The target is the Clr5 domain-containing protein from Hypoxylaceae, possibly a single domain of it.

Target sequence: MEAIQPPETVPTSDTRMTSMIEYRIPSYLVNPENLIRVLRENFQDNYRVKVRNDNYSISTPRKLTKSELIMCH

Starting antibody Fv, numbered sequentially along each chain: VH: EVQLQQSGTVLARPGTSVKMSCKASGYNFASSYIHWVKQRPGQGLEWIGSIDPGNGRTNYKQKFKGKAKLTAVTSASTAYMEVNSLTNEDSAVYYCTRILQRDQGGYWGQGTLVTVSA VL: DIQMTQTTSSLSASLGDRVTIGCRASQDIDERLNWYQQKPDGAVRLLIYYADLLYSGVPSRFSGSGSGTHFSLTISNLEQEDIGTYFCHQIYDSPPTFGSGTKLEIK

Nothing here was tested at the bench: every structure and every effect on binding is a model's prediction.

Round 1 makes three swaps: VH S50N, VH N59W and VL I91T. VH Asn59 rests against the target's Tyr28 and Asp54, while VH Ser50 grazes target Tyr28 and VL Ile91 target Leu29. Judged against the incumbent, here the starting design, the variant's predicted hold is looser. VH Trp59 keeps only the Asp54 contact, perhaps too bulky to settle beside Tyr28. The incumbent stays.

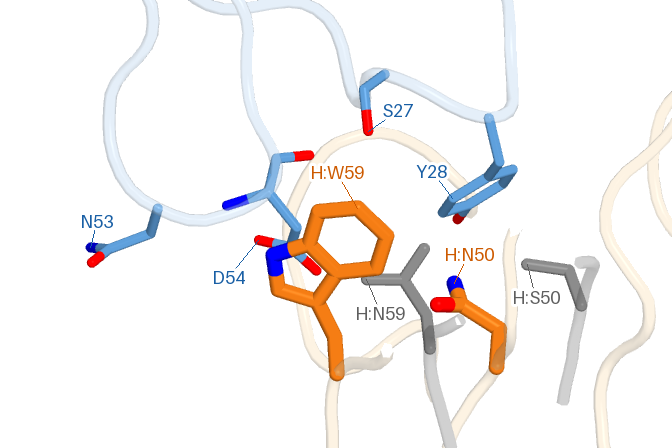
VH N59W and S50N near target Tyr28 and Asp54, with old side chains gray, new ones orange and target residues blue. Dashes in these pictures mark polar contacts in a single prediction; the description keeps to bonds found in a majority of the models.

Round 2 tries VH S31Y, VL D52Q and VL S94T. VH Ser31 brushes target Asn31, VL Asp52 forms a salt bridge with target Lys66, and VL Ser94 hydrogen-bonds to target Tyr28. These swaps render the modelled binder far less sticky. No reliable pose emerges, though neutral glutamine could not preserve the salt bridge, a plausible cost.

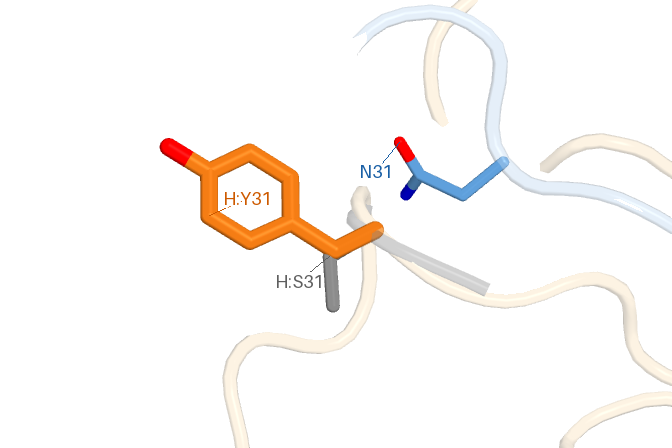
VH S31Y near target Asn31, overlaid on the earlier pose.

Round 3 combines VL R32T, Y49T and Y92L. The old residues lightly touch the target: Arg32 at Ile25 and Leu69, Tyr49 at Ile70, and Tyr92 at Pro26. All told, the variant is predicted to bind more weakly. Neither threonine keeps a steady contact, and VL Tyr50 stops packing against target His73. The shorter side chains probably fall short of the surface.

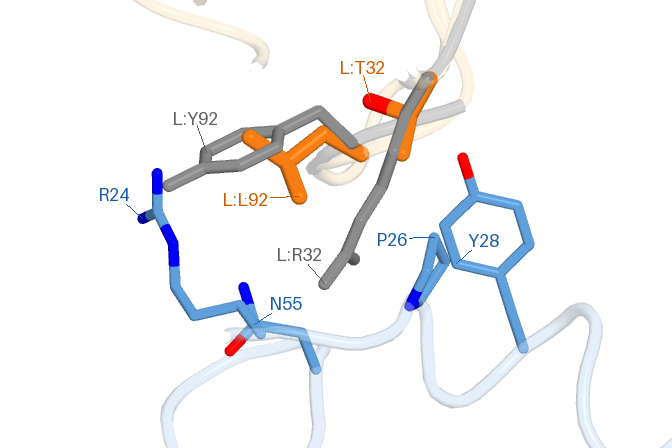
VL R32T and Y92L near target Arg24 and Pro26, with the old binder overlaid on the new pose.

Round 4 pairs VH N59L with VL Y50R. VH Asn59 touches target Tyr28 and Asp54. VL Tyr50, in CDR-L2, lies against target Lys66, Leu69, Ile70 and His73, hydrogen-bonding to His73 and making a backbone hydrogen bond with Lys66. The predicted effect is that binding gets much weaker. The pose is uncertain, but arginine seems ill suited to a greasy patch beside a lysine.

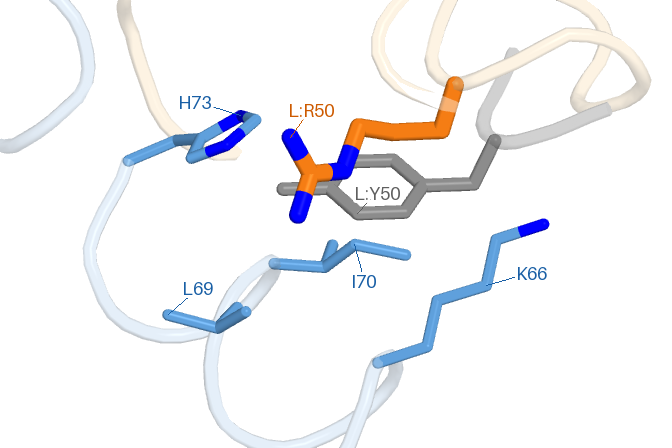
VL Y50R with target Lys66, Leu69, Ile70 and His73.

Round 5 brings VH Y33A and VL Y50Q. VH Tyr33, in CDR-H1, covers target Ser27 and Tyr28, and VL Tyr50 covers the patch around target Leu69. The variant's computed grip loosens greatly. The model cannot place it with confidence, plausibly because two separate patches lose an aromatic ring at once.

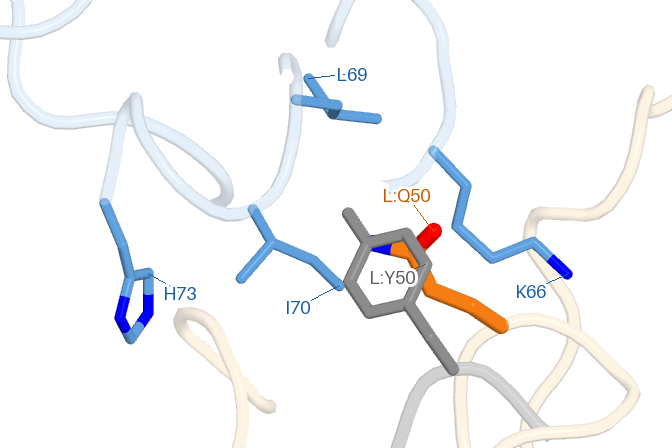
VL Y50Q with target Lys66, Leu69, Ile70 and His73.

Round 6 tests VH R102H and VL I91F. VH Arg102, in CDR-H3, touches target Met71 but sits near the like-charged target Arg37, and VL Ile91 hardly reaches target Leu29. Against the incumbent, the predicted hold is firmer. VH His102 now leans on target His73, and VL Phe91 packs against Leu29. Relief of charge repulsion, fuller packing or both may be responsible. This variant becomes the incumbent.

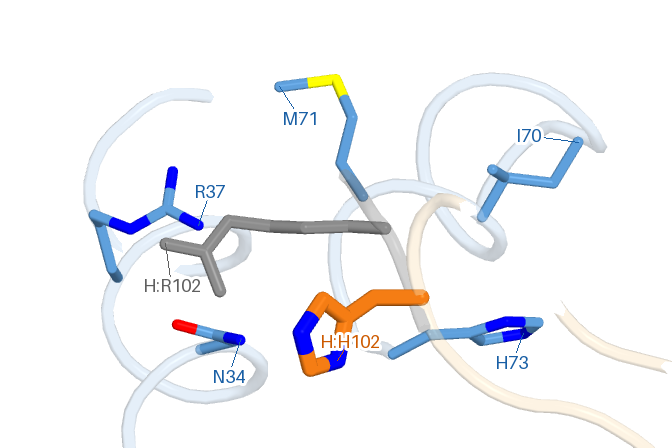
VH R102H with target Arg37, Met71 and His73.

Round 7 introduces VL R32E and S94R. In the incumbent, VL Arg32 lies against target Leu69, and VL Ser94 hydrogen-bonds to target Asp54. The pair leaves the binder far less sticky in the prediction, with no dependable pose. Glutamate may suit the leucine poorly, and arginine may crowd a site that accommodates serine.

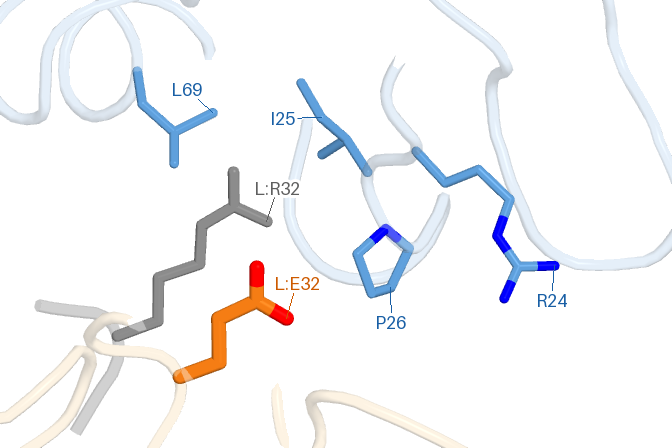
VL R32E near target Ile25 and Leu69.

Round 8 makes VH Y33V and VL L53F. VH Tyr33 contacts target Ser27 and Tyr28, and VL Leu53 contacts target Lys66. Overall, the variant is expected to bind more weakly. VL Phe53 adds a contact with target Ile70, but VH Val33 only skims Tyr28. The lost ring probably outweighs the gain.

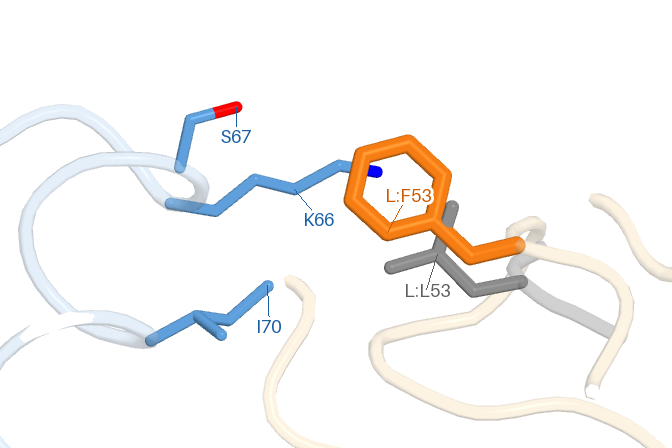
VL L53F with target Lys66 and Ile70.

Round 9 exchanges aromatics: VH Y33F, VL Y50W and VL Y92W. The first two tyrosines sit on the target's Tyr28 and Leu69 patches respectively, while the third grazes target Pro26 and Lys63. The modelled effect is that binding gets much weaker. VH Phe33 loses target Ser27, and VL Trp50 loses both packing and hydrogen bonding with target His73. An aromatic ring alone seems insufficient, so tyrosine's shape or hydroxyl may matter.

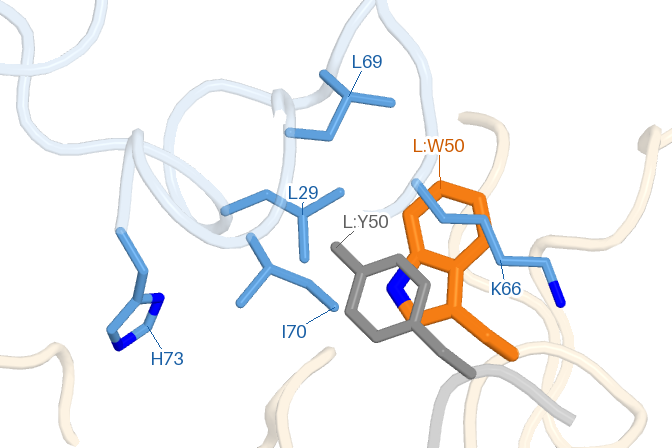
VL Y50W with target Lys66, Leu69, Ile70 and His73.

Round 10 tries VH Q101L, VH H102T and VL D52R. VH Gln101 brushes target His73, VH His102 packs against it, and VL Asp52 pairs with target Lys66. The predicted grip loosens sharply. No trustworthy pose results, but turning an attraction to Lys66 into a repulsion is a likely contributor.

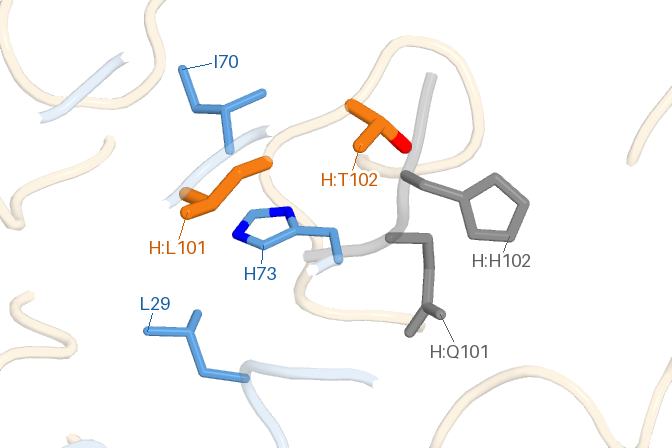
VH Q101L and H102T near target Ile70 and His73, overlaid on the earlier pose.

Round 11 pairs VH L100N with VL P96F. VH Leu100 rests on target Leu29, and VL Pro96 on target Tyr28. Compared with the incumbent, the computed hold is looser. VL Phe96 reaches target Pro26 as well as Tyr28, but VH Asn100 leaves Leu29, and VL Leu53 slips off target Lys66. A polar amide is probably a poor substitute in a leucine-to-leucine contact.

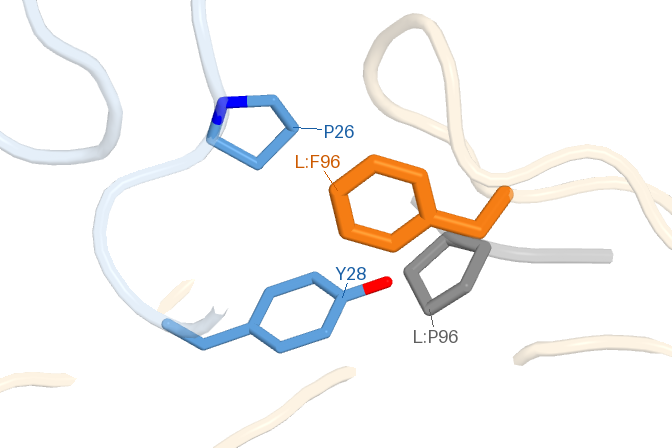
VL P96F with target Pro26 and Tyr28.

Round 12 combines VH Y33G, VL F91S and VL Y92F. On the target, the old residues respectively cover Ser27 and Tyr28, press on Leu29, and skim Pro26 and Lys63. The swaps are predicted to make the binder far less sticky. Its placement is unresolved; glycine and serine presumably leave gaps around target Tyr28 and Leu29.

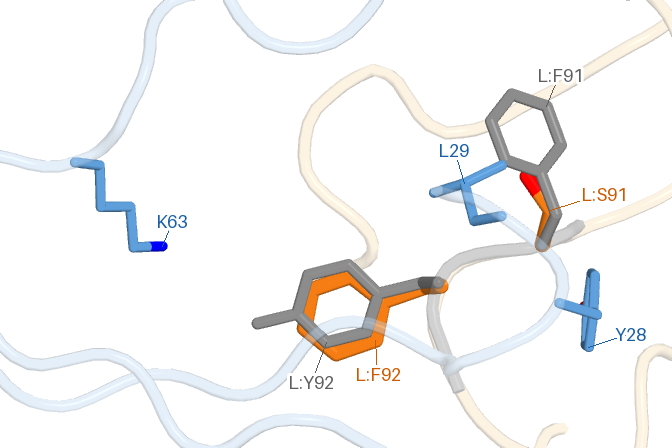
VL F91S and Y92F near target Tyr28, Leu29 and Lys63, overlaid on the earlier pose.

Round 13 makes VH Y33F and VL Y50S, replacing the tyrosines that face target Tyr28 and His73 respectively. All told, the modelled variant binds much more weakly and finds no convincing pose. Serine offers a hydroxyl, but probably lacks the reach and surface to span target Leu69, Ile70 and His73.

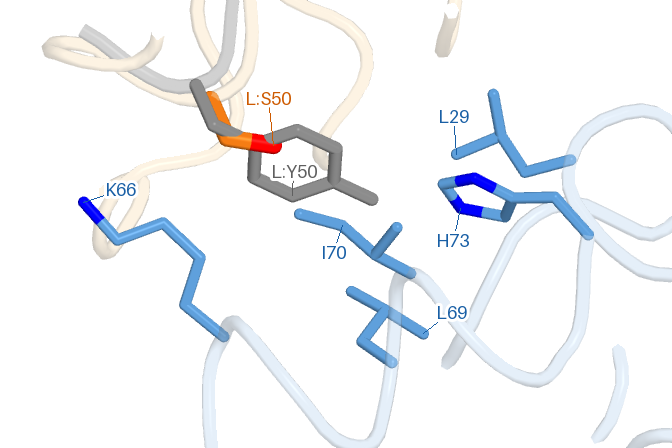
VL Y50S with target Lys66, Leu69, Ile70 and His73.

Round 14 tests VH N59Q and VL D30H. VH Asn59 touches target Asp54, and VL Asp30 forms a salt bridge with target Lys63. The expected effect is that binding gets far weaker. Without a reliable pose the cause is unclear, though histidine forfeits the negative charge and glutamine may be too long.

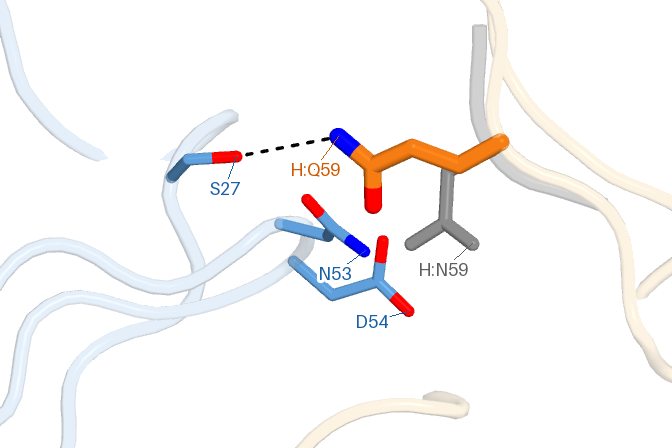
VH N59Q near target Asn53 and Asp54.

Round 15 brings VH G54R and VL P96T. VH Gly54, in CDR-H2, has no lasting target contact, while VL Pro96, in CDR-L3, lies against target Tyr28. The predicted grip tightens. VH Arg54 forms a salt bridge with target Glu33, and VL Thr96 keeps the packing while adding a backbone hydrogen bond with Tyr28. The pose shifts: VH His35 now hydrogen-bonds to Tyr28's backbone, while VH Tyr33 leaves target Ser27. The new polar contacts plausibly drive the gain, and both swaps join the incumbent.

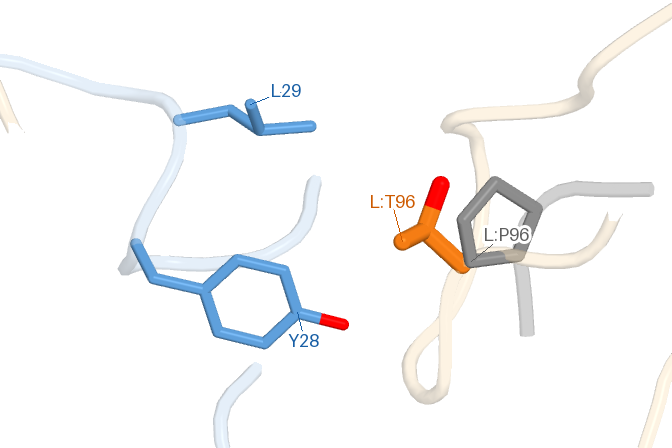
VL P96T with target Tyr28 and Leu29.

Round 16 tries VH D103G, VH Q104K and VL E31D. Neither VH residue steadily touches the target, whereas VL Glu31 forms a salt bridge with target Lys66. Judged against the incumbent, the predicted hold is looser. VL Asp31 keeps the bridge, but VH His102 loses its contacts with target Ile70 and the His73 backbone. The neighboring VH swaps may have reshaped CDR-H3.

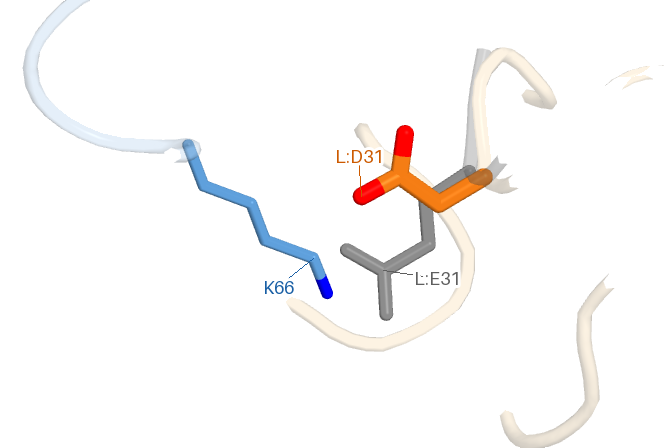
VL E31D with target Lys66.

Round 17 combines VH D52R, VL R32F and VL F91I, which restores the original isoleucine. VH Asp52 has no steady partner, VL Arg32 hydrogen-bonds to the backbone of target Arg24, and VL Phe91 touches target Leu29 and His73. Together the swaps render the modelled binder stickier. VH Arg52 packs against target Pro32 and adds another salt bridge to Glu33. VL Phe32 nestles against target Ile25, Lys63 and Leu69, while VL Ile91 retains Leu29. Better charge matching and hydrophobic packing probably both help. All three swaps are carried forward.

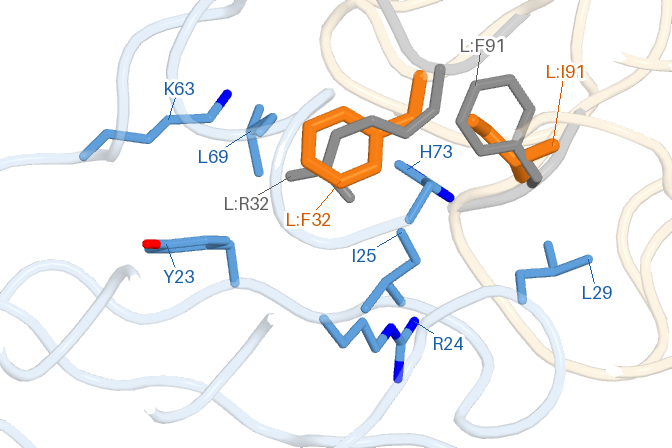
VL R32F and F91I with target Ile25, Leu29, Lys63 and Leu69.

Round 18 pairs VH R52F with VL Y50N. VH Arg52 engages target Pro32 and Glu33, and VL Tyr50 engages target Lys66, Leu69 and His73. On balance, the variant is predicted to bind far more weakly. VH Phe52 keeps Pro32 but loses the salt bridge. VL Asn50 retains the backbone hydrogen bond and touches target Ile70, but gives up Leu69 and His73. Either loss could explain the decline.

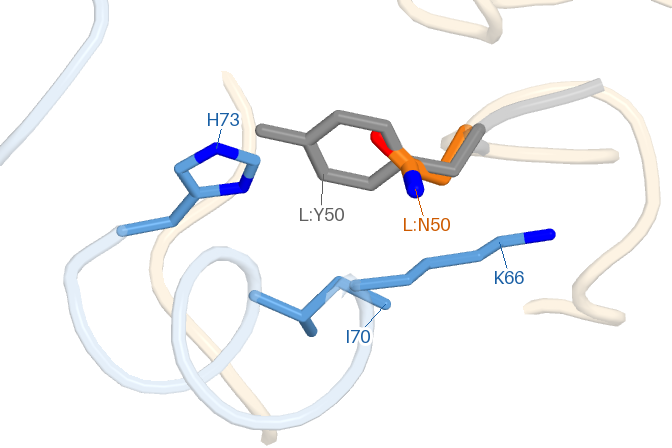
VL Y50N near target Lys66, Ile70 and His73, with the old binder overlaid on the new pose.

The best design is the one from round 17, carrying VH D52R, G54R and R102H with VL R32F and P96T. It is predicted to bind far better than the start, with a confidently modelled interface.

Final sequence: VH: EVQLQQSGTVLARPGTSVKMSCKASGYNFASSYIHWVKQRPGQGLEWIGSIRPRNGRTNYKQKFKGKAKLTAVTSASTAYMEVNSLTNEDSAVYYCTRILQHDQGGYWGQGTLVTVSA VL: DIQMTQTTSSLSASLGDRVTIGCRASQDIDEFLNWYQQKPDGAVRLLIYYADLLYSGVPSRFSGSGSGTHFSLTISNLEQEDIGTYFCHQIYDSPTTFGSGTKLEIK

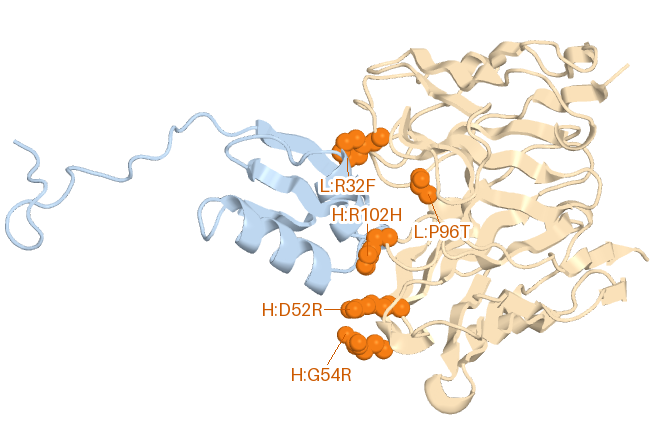
The final complex, with the target pale blue, the binder pale orange and side chains that differ from the start as orange spheres.

Because swaps always came in groups, each positional preference is an inference. The predictions favor enclosing target Tyr28 with the rings of VH Tyr33, His35 and Trp47, alongside the small polar VH Asn59, VL Ser94 and VL Thr96. They favor hydrophobic side chains at VH 99 and VL 91 for target Leu29, and phenylalanine at VL 32 for target Ile25 and Leu69. Around target Ile70 and His73, they favor VH Leu100, VH His102 and VL Tyr50.

They also favor complementary charges: arginines at VH 52 and 54 for target Glu33, and acids at VL 30, 31, 52 and 93 for target Lys63, Lys66 and Arg24. They disfavor positive charge near target Lys66 or Arg37, removing salt bridges, and disturbing the CDR-H3 residues just after VH His102. Above all, every variant that replaces VH Tyr33 or VL Tyr50 is predicted to bind more weakly, even when the replacement is another aromatic.